The surface that this antibody Fv covered on bovine S100-B, a calcium-binding protein, was a hydrophobic patch formed by helices and an adjoining loop, with glutamates along its rim. All structures and outcomes here were computed rather than measured, each effect coming from a comparison of how predicted interfaces scored.

Target sequence: SELEKAVVALIDVFHQYSGREGDKHKLKKSELKELINNELSHFLEEIKEQEVVDKVMETLDSDGDGECDFQEFMAFVAMITTACHEFFEHE

Starting design: VH: EVQLVQSGAEVKKPGESLKISCKGSGYDFTKKSIGWVRQMPGKGLEWMGYILPAFDATRYSEKFKVQVTISADKSISTAYLQWSSLKASDTAMYYCARSNFLPLPGDKNIVWGQGTLVTVSS VL: DIVMTQTPLSLSVTPGQPASISCRSSQSLTKLKFFSSLHWYLQKPGQSPQLLIYEISNRASGVPDRFSGSGSGTDFTLKISRVEAEDVGVYYCMQRDPVSVTFGQGTKVEIK

In silico complex, binder last:
């Protein structure tokens, strides 16, 4: 189904970027930056400055380990999806 | 250099239609939103709505949602604000403004057009 | 839509004296940290609005340190520690989120 395809796509994208360096189950700041810039460029601004990626990670990283796990990534996606839903609700 | 260039001043009569433009350059037009802001003579700034050109999706403030139409033509990087029937109360300065759809922390990159003065009088 | 209410709407200040402008939102602005923010703009006569303070308290590039912003939740304040002649204009607070942009009514600052 379309919903099942979306679930698989989210998992695939996360692992595509988390699998590049170090702990393959978490996104480092550099991997998160690349994920945002490559995969979310029509929703989110391109990240060019280290300060921006630091602030984004700080907000997503609920346990303070400096990396973004899959649960934190899904929370981020939920925030984006909710904002988009609210915008398009009045189309 | 990022620029928004708006069409020139307009003098119209009540009941006439009007479409003013805002051309963006120096950036990927589909990766930003374009908003419209009204400023009536001697009055404050009022957000009217904005468009996401990538999705051809619009959002209007409640005050303006039946009064104007916002549109865009991605092929020429241009957003539009239009009225089907102008009223004297539409006399105002109209600005376009470019911003990010979902801003991240530290976002300060709103770019304003120069404004288009619309005068509606009999 | 969120309503932004500024006070005062007009302010006459002796050069060198402080000024303070208040902005209140009808809803709290803290829910979506990434996507909801408050900014201050200055519009000088005959000009487009220019960014003064972004994200409550950060000065935009080139803005003198006599300008400061503070606040949280629904209450926000812009302060000018020593008003100068070049500070004349209309000051607006602006709320922004994915579904709306809202300006306060504006505060006209004049030199007496």
């Amino acid at each position: 189904s379309e919903l099942e395809k979306a679930v698989v796509a989210l998992i695939d994208v996360f692992h595509q970027y988390s699998g590049r360096e170090g702990d393959k189950h978490k996104l480092k700041k550099s991997e998160l930056k690349e994920l945002i810039n490559n995969e979310l460029s029509h929703f989110l601004e391109e990240i060019k400055e280290q300060e921006v990626v630091d602030k984004v990670m700080e907000t997503l990283d609920s346990d303070g380990d400096g990396e973004c796990d899959f649960q934190e990534f899904m929370a981020f996606v939920a925030m984006i999806t909710t904002a988009c839903h609210e915008f398009f609700e009045h189309e | 250099e990022v620029q928004l260039v708006q069409s020139g001043a307009e003098v119209k009569k009540p009941g006439e239609s009007l479409k003013i433009s805002c051309k963006g350059s120096g950036y990927d037009f589909t990766k930003k939103s374009i908003g419209w802001v009204r400023q009536m003579p001697g009055k404050g700034l009022e957000w009217m709505g904005y468009i996401l050109p990538a999705f051809d999706a619009t959002r209007y403030s409640e005050k303006f949602k039946v009064q104007v139409t916002i549109s865009a033509d991605k092929s020429i990087s241009t957003a539009y604000l239009q009225w089907s029937s102008l009223k004297a109360s539409d006399t105002a300065m109209y600005y376009c403004a470019r911003s990010n759809f979902l801003p991240l922390p530290g976002d300060k990159n709103i770019v304003w057009g120069q404004g288009t003065l619309v005068t509606v009088s009999s | 839509d969120i309503v932004m209410t500024q006070t005062p709407l007009s302010l006459s200040v002796t050069p060198g004296q402080p000024a303070s402008i208040s902005c209140r939102s009808s809803q709290s602005l803290t829910k979506l940290k990434f996507f909801s923010s408050l900014h201050w703009y200055l519009q000088k006569p005959g000009q487009s609005p220019q960014l003064l303070i972004y994200e409550i308290s950060n000065r935009a590039s080139g803005v003198p340190d006599r300008f400061s912003g503070s606040g949280s939740g629904t209450d926000f304040t812009l302060k000018i520690s020593r008003v100068e002649a070049e500070d004349v204009g209309v000051y607006y607070c602006m709320q922004r989120d994915p579904v709306s942009v809202t300006f306060g009514q504006g505060t006209k600052v004049e030199i007496k």

Numbering is sequential along each chain; binder residues are marked VH or VL, and unmarked residues belong to the target. At the start, VH Phe101, VH Leu102 and VH Leu104 of CDR-H3 lay across Phe43, Leu44, Val56, Ile80 and Phe87. CDR-H2 covered Phe87 and Phe88, while CDR-L1 met Met79. Each trial mutated the running best and was compared with it, and its mutations were kept only if it ranked better.

Trial 1, VH A57Y + VH L102H, scored far below the starting design. The binder could no longer be placed with confidence, so its new contacts were unknown. VH Ala57 had touched Phe88, and VH Leu102 had sat among Phe43, Leu44, Ile80 and Ala83. A polar ring in that hydrophobic hollow, crowding by the tyrosine, or both may have been responsible.

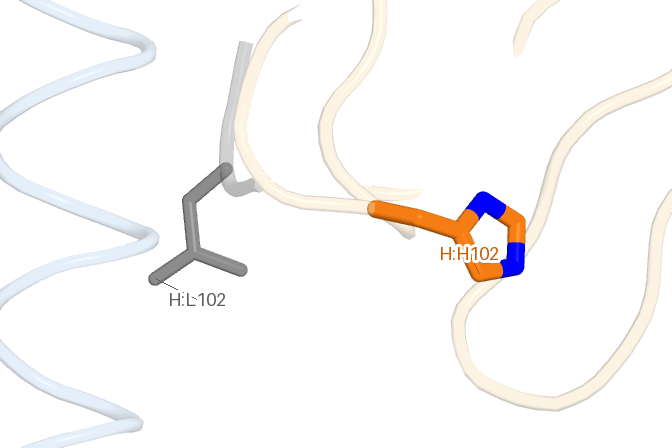
VH L102H, with the old binder laid onto the new pose, the old side chain gray and the new orange; target residues, blue in close-ups, are too distant to appear. In every panel, a dashed line is a polar contact in that particular model; some don't hold up in repeat predictions, and the text doesn't count them.

In trial 2, VH K31Y + VH R59S ranked worse. VH Ser59 still touched Phe87 but lacked the arginine's hydrogen bond to the Glu86 backbone and its contact with His90. VH Tyr31 met His42 instead of Ser41. The backbone hydrogen bond between VH Leu102 and Phe43 also disappeared, and new salt bridges to Glu45 apparently did not compensate.

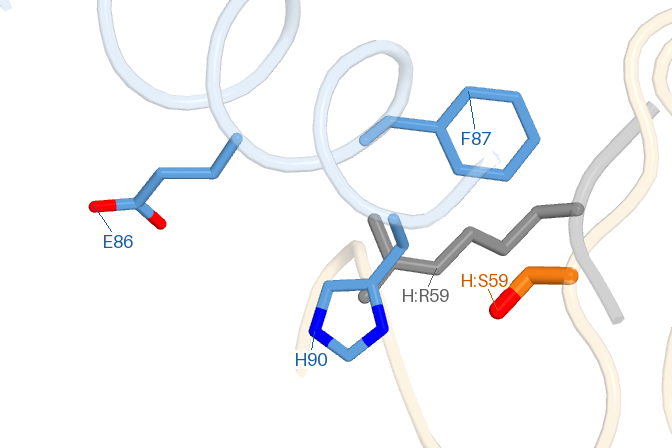
VH R59S beside target Glu86, Phe87 and His90.

Trial 3, VL K33L + VL F34Y, scored about level with the start. VL Leu33 reached Thr59 and Met79, where the lysine had made no lasting contact, while VL Tyr34 kept Met79 but gave up Thr59 and Leu60. Gain and loss may have cancelled.

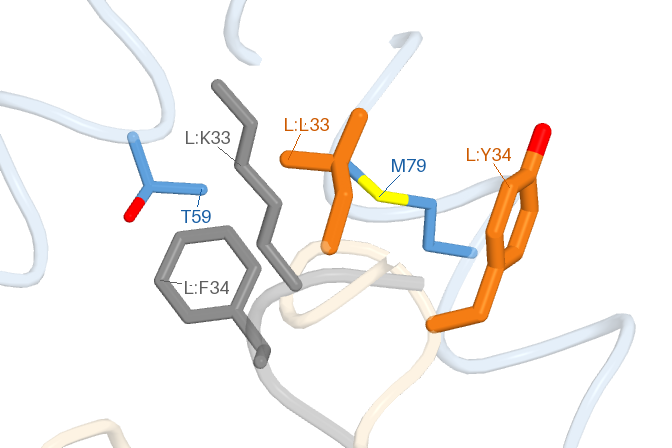
VL K33L + VL F34Y near target Thr59 and Met79, with the old binder superposed.

With VH K32Y + VH N100S + VL L32Y, trial 4 was predicted to bind better and became the running best. VL Leu32 had lacked a steady partner, whereas VL Tyr32 lay against Ala83 and Glu86 and hydrogen-bonded to the latter. Tyrosine suits such a boundary, offering a ring to the nonpolar surface and a hydroxyl to the carboxylate. VH Tyr32 leaned on Glu45, and VH Ser100 preserved a hydrogen bond to it. This trial alone could not divide the credit.

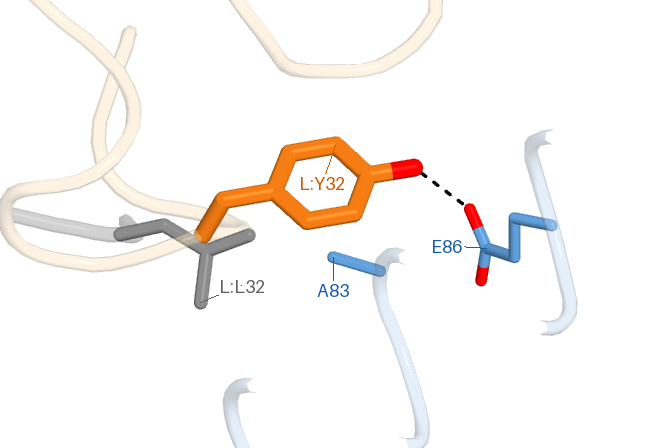
VL L32Y beside target Ala83 and Glu86.

Trial 5, VH T58W + VH L102I + VL V99N, was inferior by the score. VH Trp58 bonded through its backbone to His90, VL Asn99 added hydrogen bonds to Glu86 and the Phe87 backbone, and VH Ile102 kept the leucine's partners. However, VH Tyr50 left Phe87 and VH Leu104 left Val52, suggesting that extra polar bonds did not repay disturbed packing.

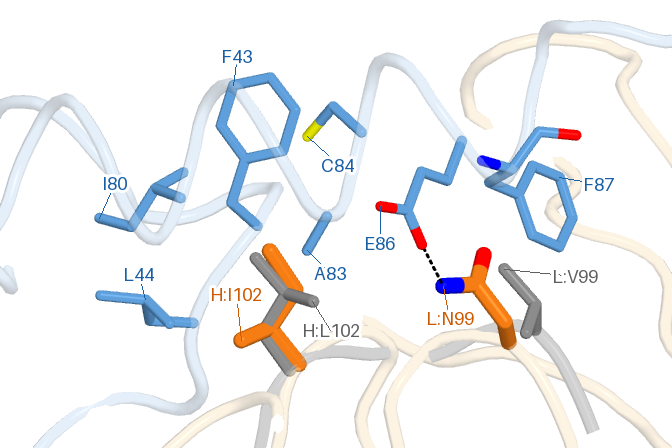
VH L102I + VL V99N among target Phe43, Leu44, Ile80, Glu86 and Phe87.

VH F55Y + VH D107I + VL F34L made little difference in trial 6. VH Ile107 found Glu45 and Val52, where the aspartate had no stable contact. Perhaps offsetting this, the smaller VL Leu34 held Met79 but lost Val56, Thr59 and Phe76, and VH Tyr55 lost His42.

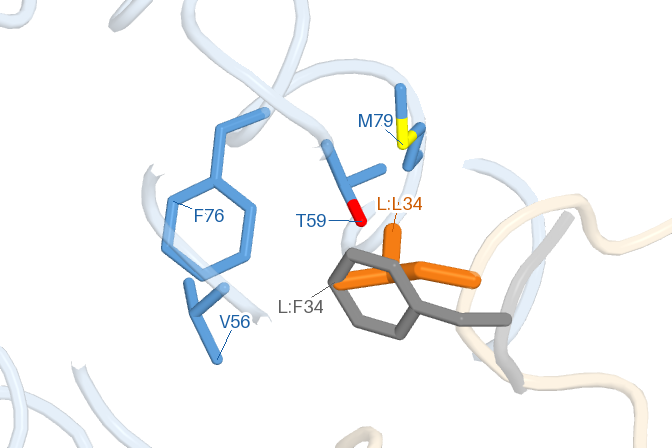
VL F34L with target Val56, Thr59, Phe76 and Met79.

Trial 7, VH Y32K + VH F55Y + VH S100N, ranked alongside the running best. The restored VH Lys32 only grazed Glu45, while VH Asn100 hydrogen-bonded to it. VH Tyr55 left His42 but stayed on Phe43 and Phe88, so this aromatic cluster seemed to tolerate a hydroxyl.

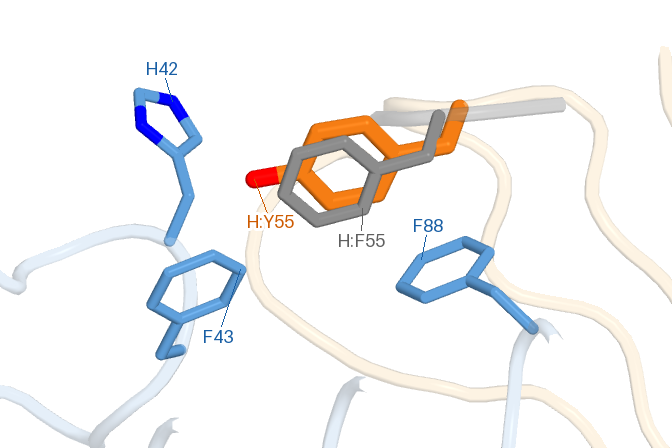
VH F55Y beside target His42, Phe43 and Phe88.

In trial 8, VH L52H + VH F55Y was expected to bind about as well as the running best. VH His52 exchanged the leucine's contact with Phe87 for a hydrogen bond to the His42 backbone, plausibly an even trade. VH Tyr55 again rested on Phe43 and Phe88.

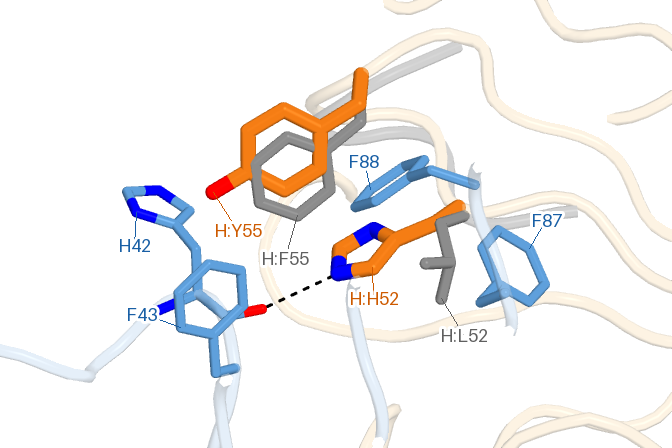
VH L52H + VH F55Y with target His42, Phe43, Phe87 and Phe88.

Trial 9, VH T58A + VL F34L + VL D97T, was predicted to bind worse. VL Leu34 lost Val56, VH Ala58 merely brushed the target, and VL Thr97, like the aspartate, had no regular partner. CDR-H3 also lost contacts with Val52 and Val56. Thinner packing there may have mattered, although VL F34L had been tolerated in different company in trial 6.

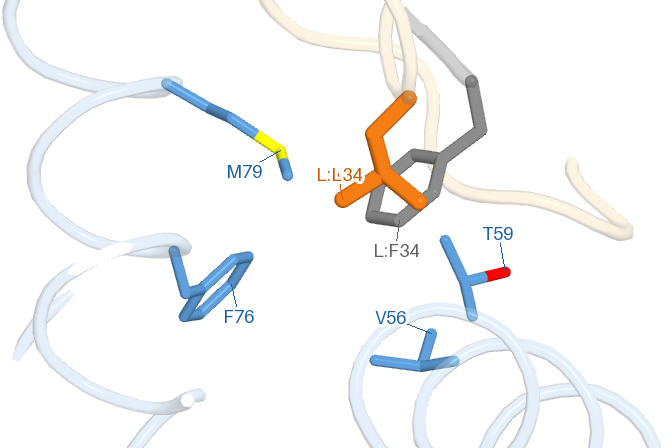
VL F34L near target Val56, Thr59, Phe76 and Met79.

Trial 10 combined VH T58Q + VH L102I and scored below the running best. VH Gln58 gained a backbone hydrogen bond to Glu91. VH Ile102 kept its backbone bond to Phe43 but no longer nestled against that residue. Isoleucine branches closer to the backbone than leucine and may have fitted the hollow less well, though both trials containing it also replaced VH Thr58.

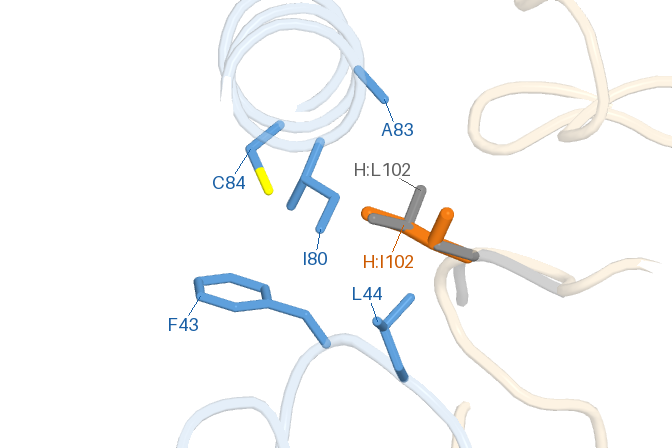
VH L102I among target Phe43, Leu44, Ile80, Ala83 and Cys84.

In trial 11, VH L52Y + VH K108E was expected to give a weaker binder. VH Tyr52 traded Phe87 for the His42 backbone, as histidine had, and VH Phe55 lost His42. Neither side chain at VH position 108 engaged the target steadily. The bulkier ring, or added negative charge facing an acidic target, could have been the cost.

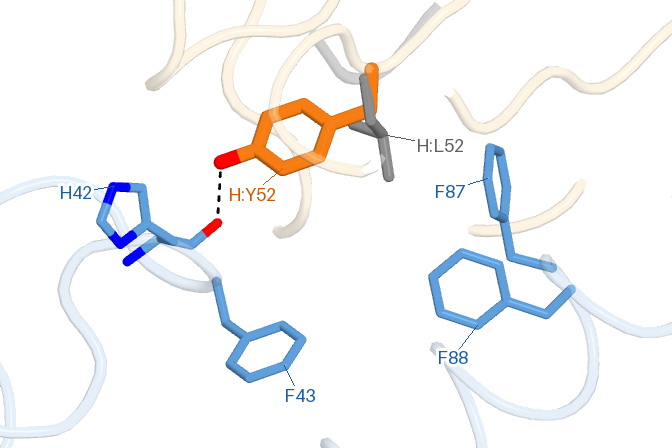
VH L52Y with target His42, Phe43, Phe87 and Phe88.

Trial 12, VH Y32K + VH S100N, left the ranking essentially unchanged. VH Lys32 hardly reached Glu45, while VH Asn100 both touched and hydrogen-bonded to it. Because this variant differed from the start only by VL L32Y, it pointed to that tyrosine as the main source of the gain in trial 4.

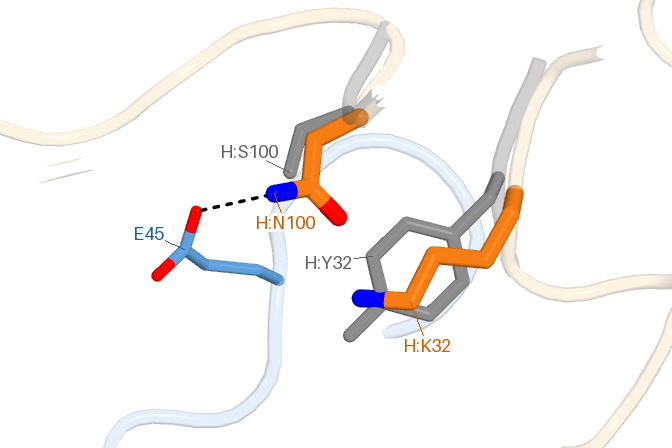
VH Y32K + VH S100N beside target Glu45.

VH Y32K + VH F55Y, in trial 13, scored on a par with the running best. This time VH Lys32 formed a salt bridge with Glu45, and VH Tyr55 retained Phe43 and Phe88. At this rim position, an ion pair appeared to be worth about as much as the tyrosine contact it replaced.

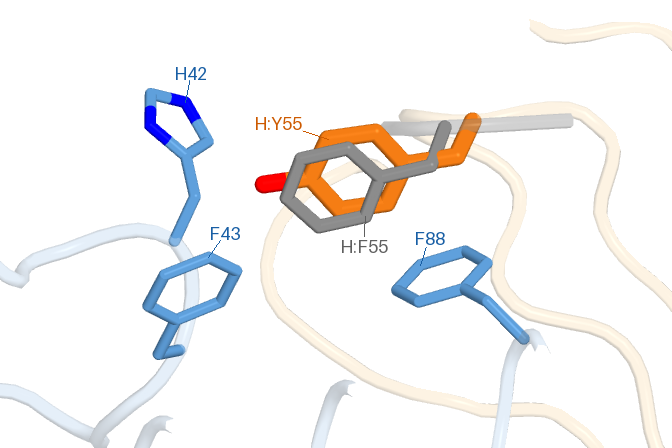
VH F55Y near target His42, Phe43 and Phe88.

Trial 14, VH Y32K + VH P105Y, was predicted to bind about equally well. VH Pro105 had touched Lys55 and Val56; the tyrosine spread over Glu51, Val52 and Lys55, with hydrogen bonds to Glu51 and, through its backbone, Glu45. Meanwhile VH Lys32 lost Glu45, VH Phe55 lost Phe88 and VH Leu104 lost Leu44, so gains at the edge may have been spent elsewhere.

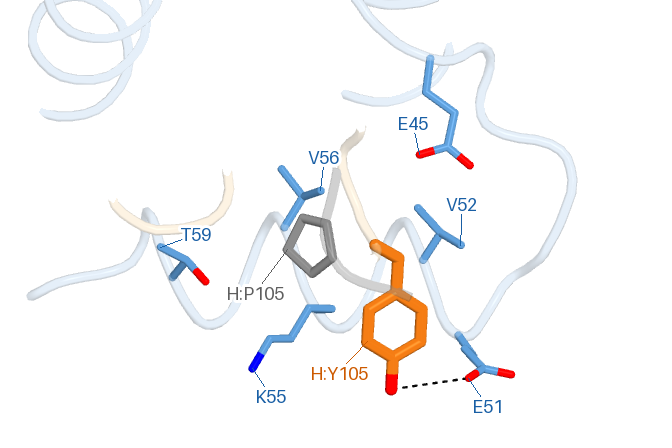
VH P105Y with target Glu45, Glu51, Val52, Lys55 and Val56.

In trial 15, VH K31T + VH T58I ranked worse. VH Thr31 skimmed Ser41 and His42 as the lysine had, VH Ile58 made a backbone hydrogen bond to Glu91, and VH Phe55 slipped off Phe88. These contacts gave no clear explanation. VH Thr58 scarcely met the target, yet all four replacements accompanied a decline, hinting at a role in supporting CDR-H2.

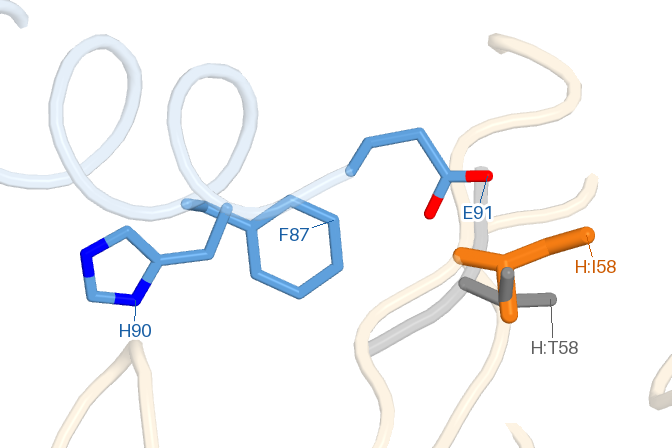
VH T58I near target Phe87, His90 and Glu91.

Trial 16, VH A54G + VH S100N + VL Y32S, was inferior by the score. VL Ser32 kept none of the tyrosine's contacts with Ala83 and Glu86, and its neighbours VL Lys31 and VL Lys33 released Glu86 and Met79, respectively. VH Gly54 lost a faint touch on His42. Since VH Asn100 still bonded to Glu45 and had been tolerated before, the missing tyrosine was the likeliest cause, although glycine's flexibility could have contributed.

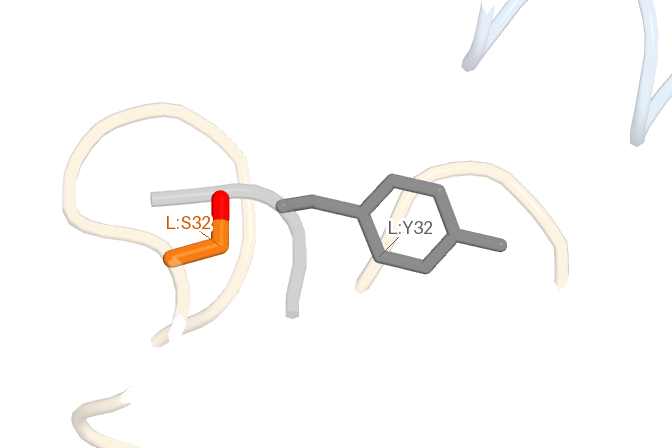
VL Y32S, with the old binder superposed and no target residue near enough to draw.

Trial 17, VH L52H + VH D107I, scored slightly above the running best and replaced it. VH His52 again left Phe87 and bonded to the His42 backbone, while VH Ile107 settled against Glu45 and Val52. Exchanging a carboxylate near Glu45 for a nonpolar side chain plausibly helped, but each mutation had earlier appeared in a neutral combination, and neither was tested alone.

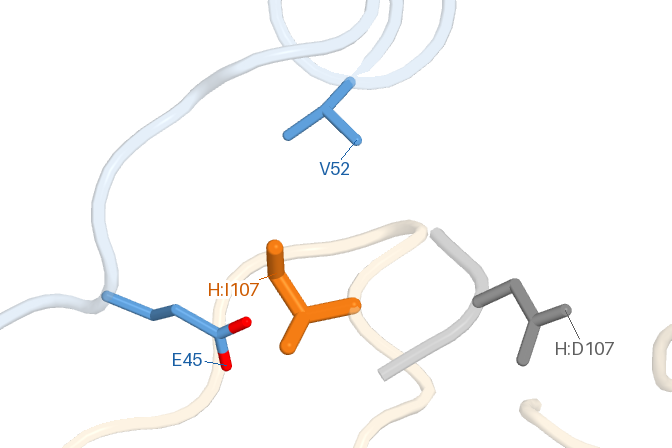
VH D107I beside target Glu45 and Val52.

In trial 18, VL Y32L + VL R96H ranked slightly worse. VL Leu32 gave up Ala83 and Glu86, and the salt bridge from VL Lys31 to Glu86 went too. VL position 96 had no persistent contact before or after. The result agreed with the earlier evidence for the tyrosine.

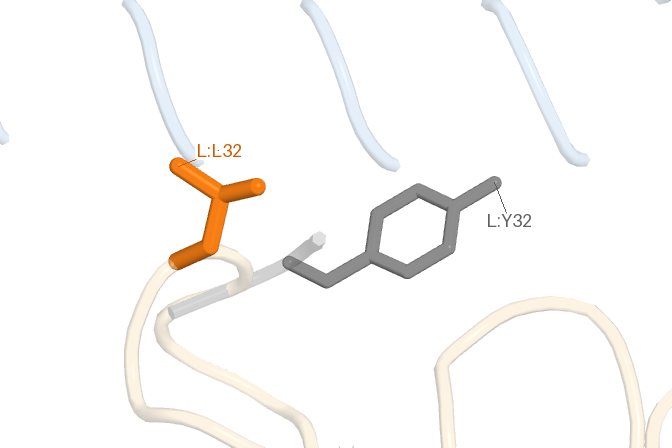
VL Y32L, with the old binder superposed and no target residue within drawing range.

With VH S33L + VH F55Y, trial 19 was superior by the score, and both mutations were kept. VH Leu33 reached Phe87, which the serine had not, perhaps replacing the hydrophobic cover once supplied by VH Leu52. VH Tyr55 kept His42, Phe43 and Phe88. Its repeated presence in neutral trials made the leucine the likelier contributor, though no variant isolated it.

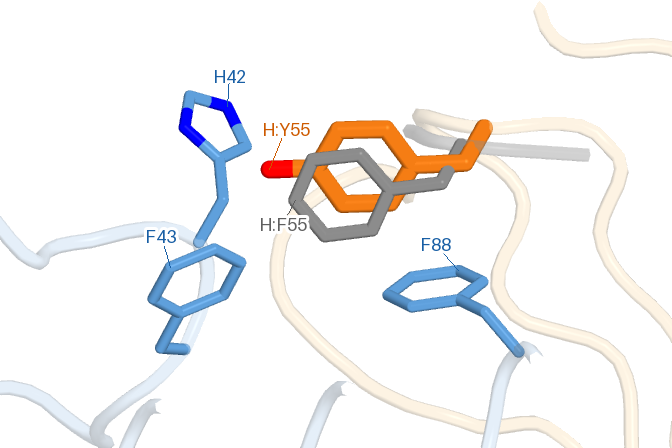
VH F55Y with target His42, Phe43 and Phe88.

The design from trial 19 was the overall best, carrying VH K32Y + VH S33L + VH L52H + VH F55Y + VH N100S + VH D107I + VL L32Y. It ranked far better than the start, and its interface was predicted with moderate confidence.

Final design: VH: EVQLVQSGAEVKKPGESLKISCKGSGYDFTKYLIGWVRQMPGKGLEWMGYIHPAYDATRYSEKFKVQVTISADKSISTAYLQWSSLKASDTAMYYCARSSFLPLPGIKNIVWGQGTLVTVSS VL: DIVMTQTPLSLSVTPGQPASISCRSSQSLTKYKFFSSLHWYLQKPGQSPQLLIYEISNRASGVPDRFSGSGSGTDFTLKISRVEAEDVGVYYCMQRDPVSVTFGQGTKVEIK

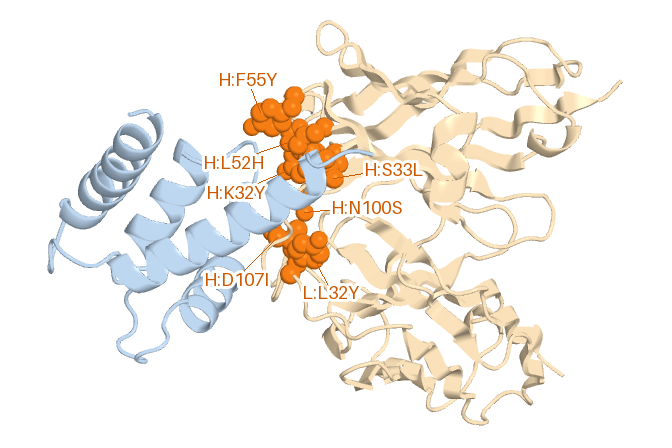
The final complex, with the target pale blue, the binder pale orange and side chains that differ from the start as orange spheres.

For this target, the predictions favored a hydrophobic centre: VH Phe101, VH Leu102 and VH Leu104 over Phe43, Leu44, Val56, Ile80 and Phe87, with a backbone hydrogen bond to Phe43, and VL Phe34 and VL Phe35 around Met79. At the rim, the best-supported preference was tyrosine at VL position 32, against Ala83 and Glu86. Either phenylalanine or tyrosine served at VH position 55. On the evidence of combined mutations, the predictions also favored a leucine reaching Phe87 from VH position 33, nonpolar VH Ile107 beside Glu45 and Val52, and VH His52 and VH Arg59 bonding to the target's backbone.

They argued against replacing VH Leu102 or VH Thr58, shortening VH Arg59 or VL Tyr32, and pairing VH Tyr52 with VH Glu108, although none of these substitutions was made alone. Additional hydrogen bonds and salt bridges at the periphery generally brought no predicted advantage when packing on the hydrophobic patch was lost.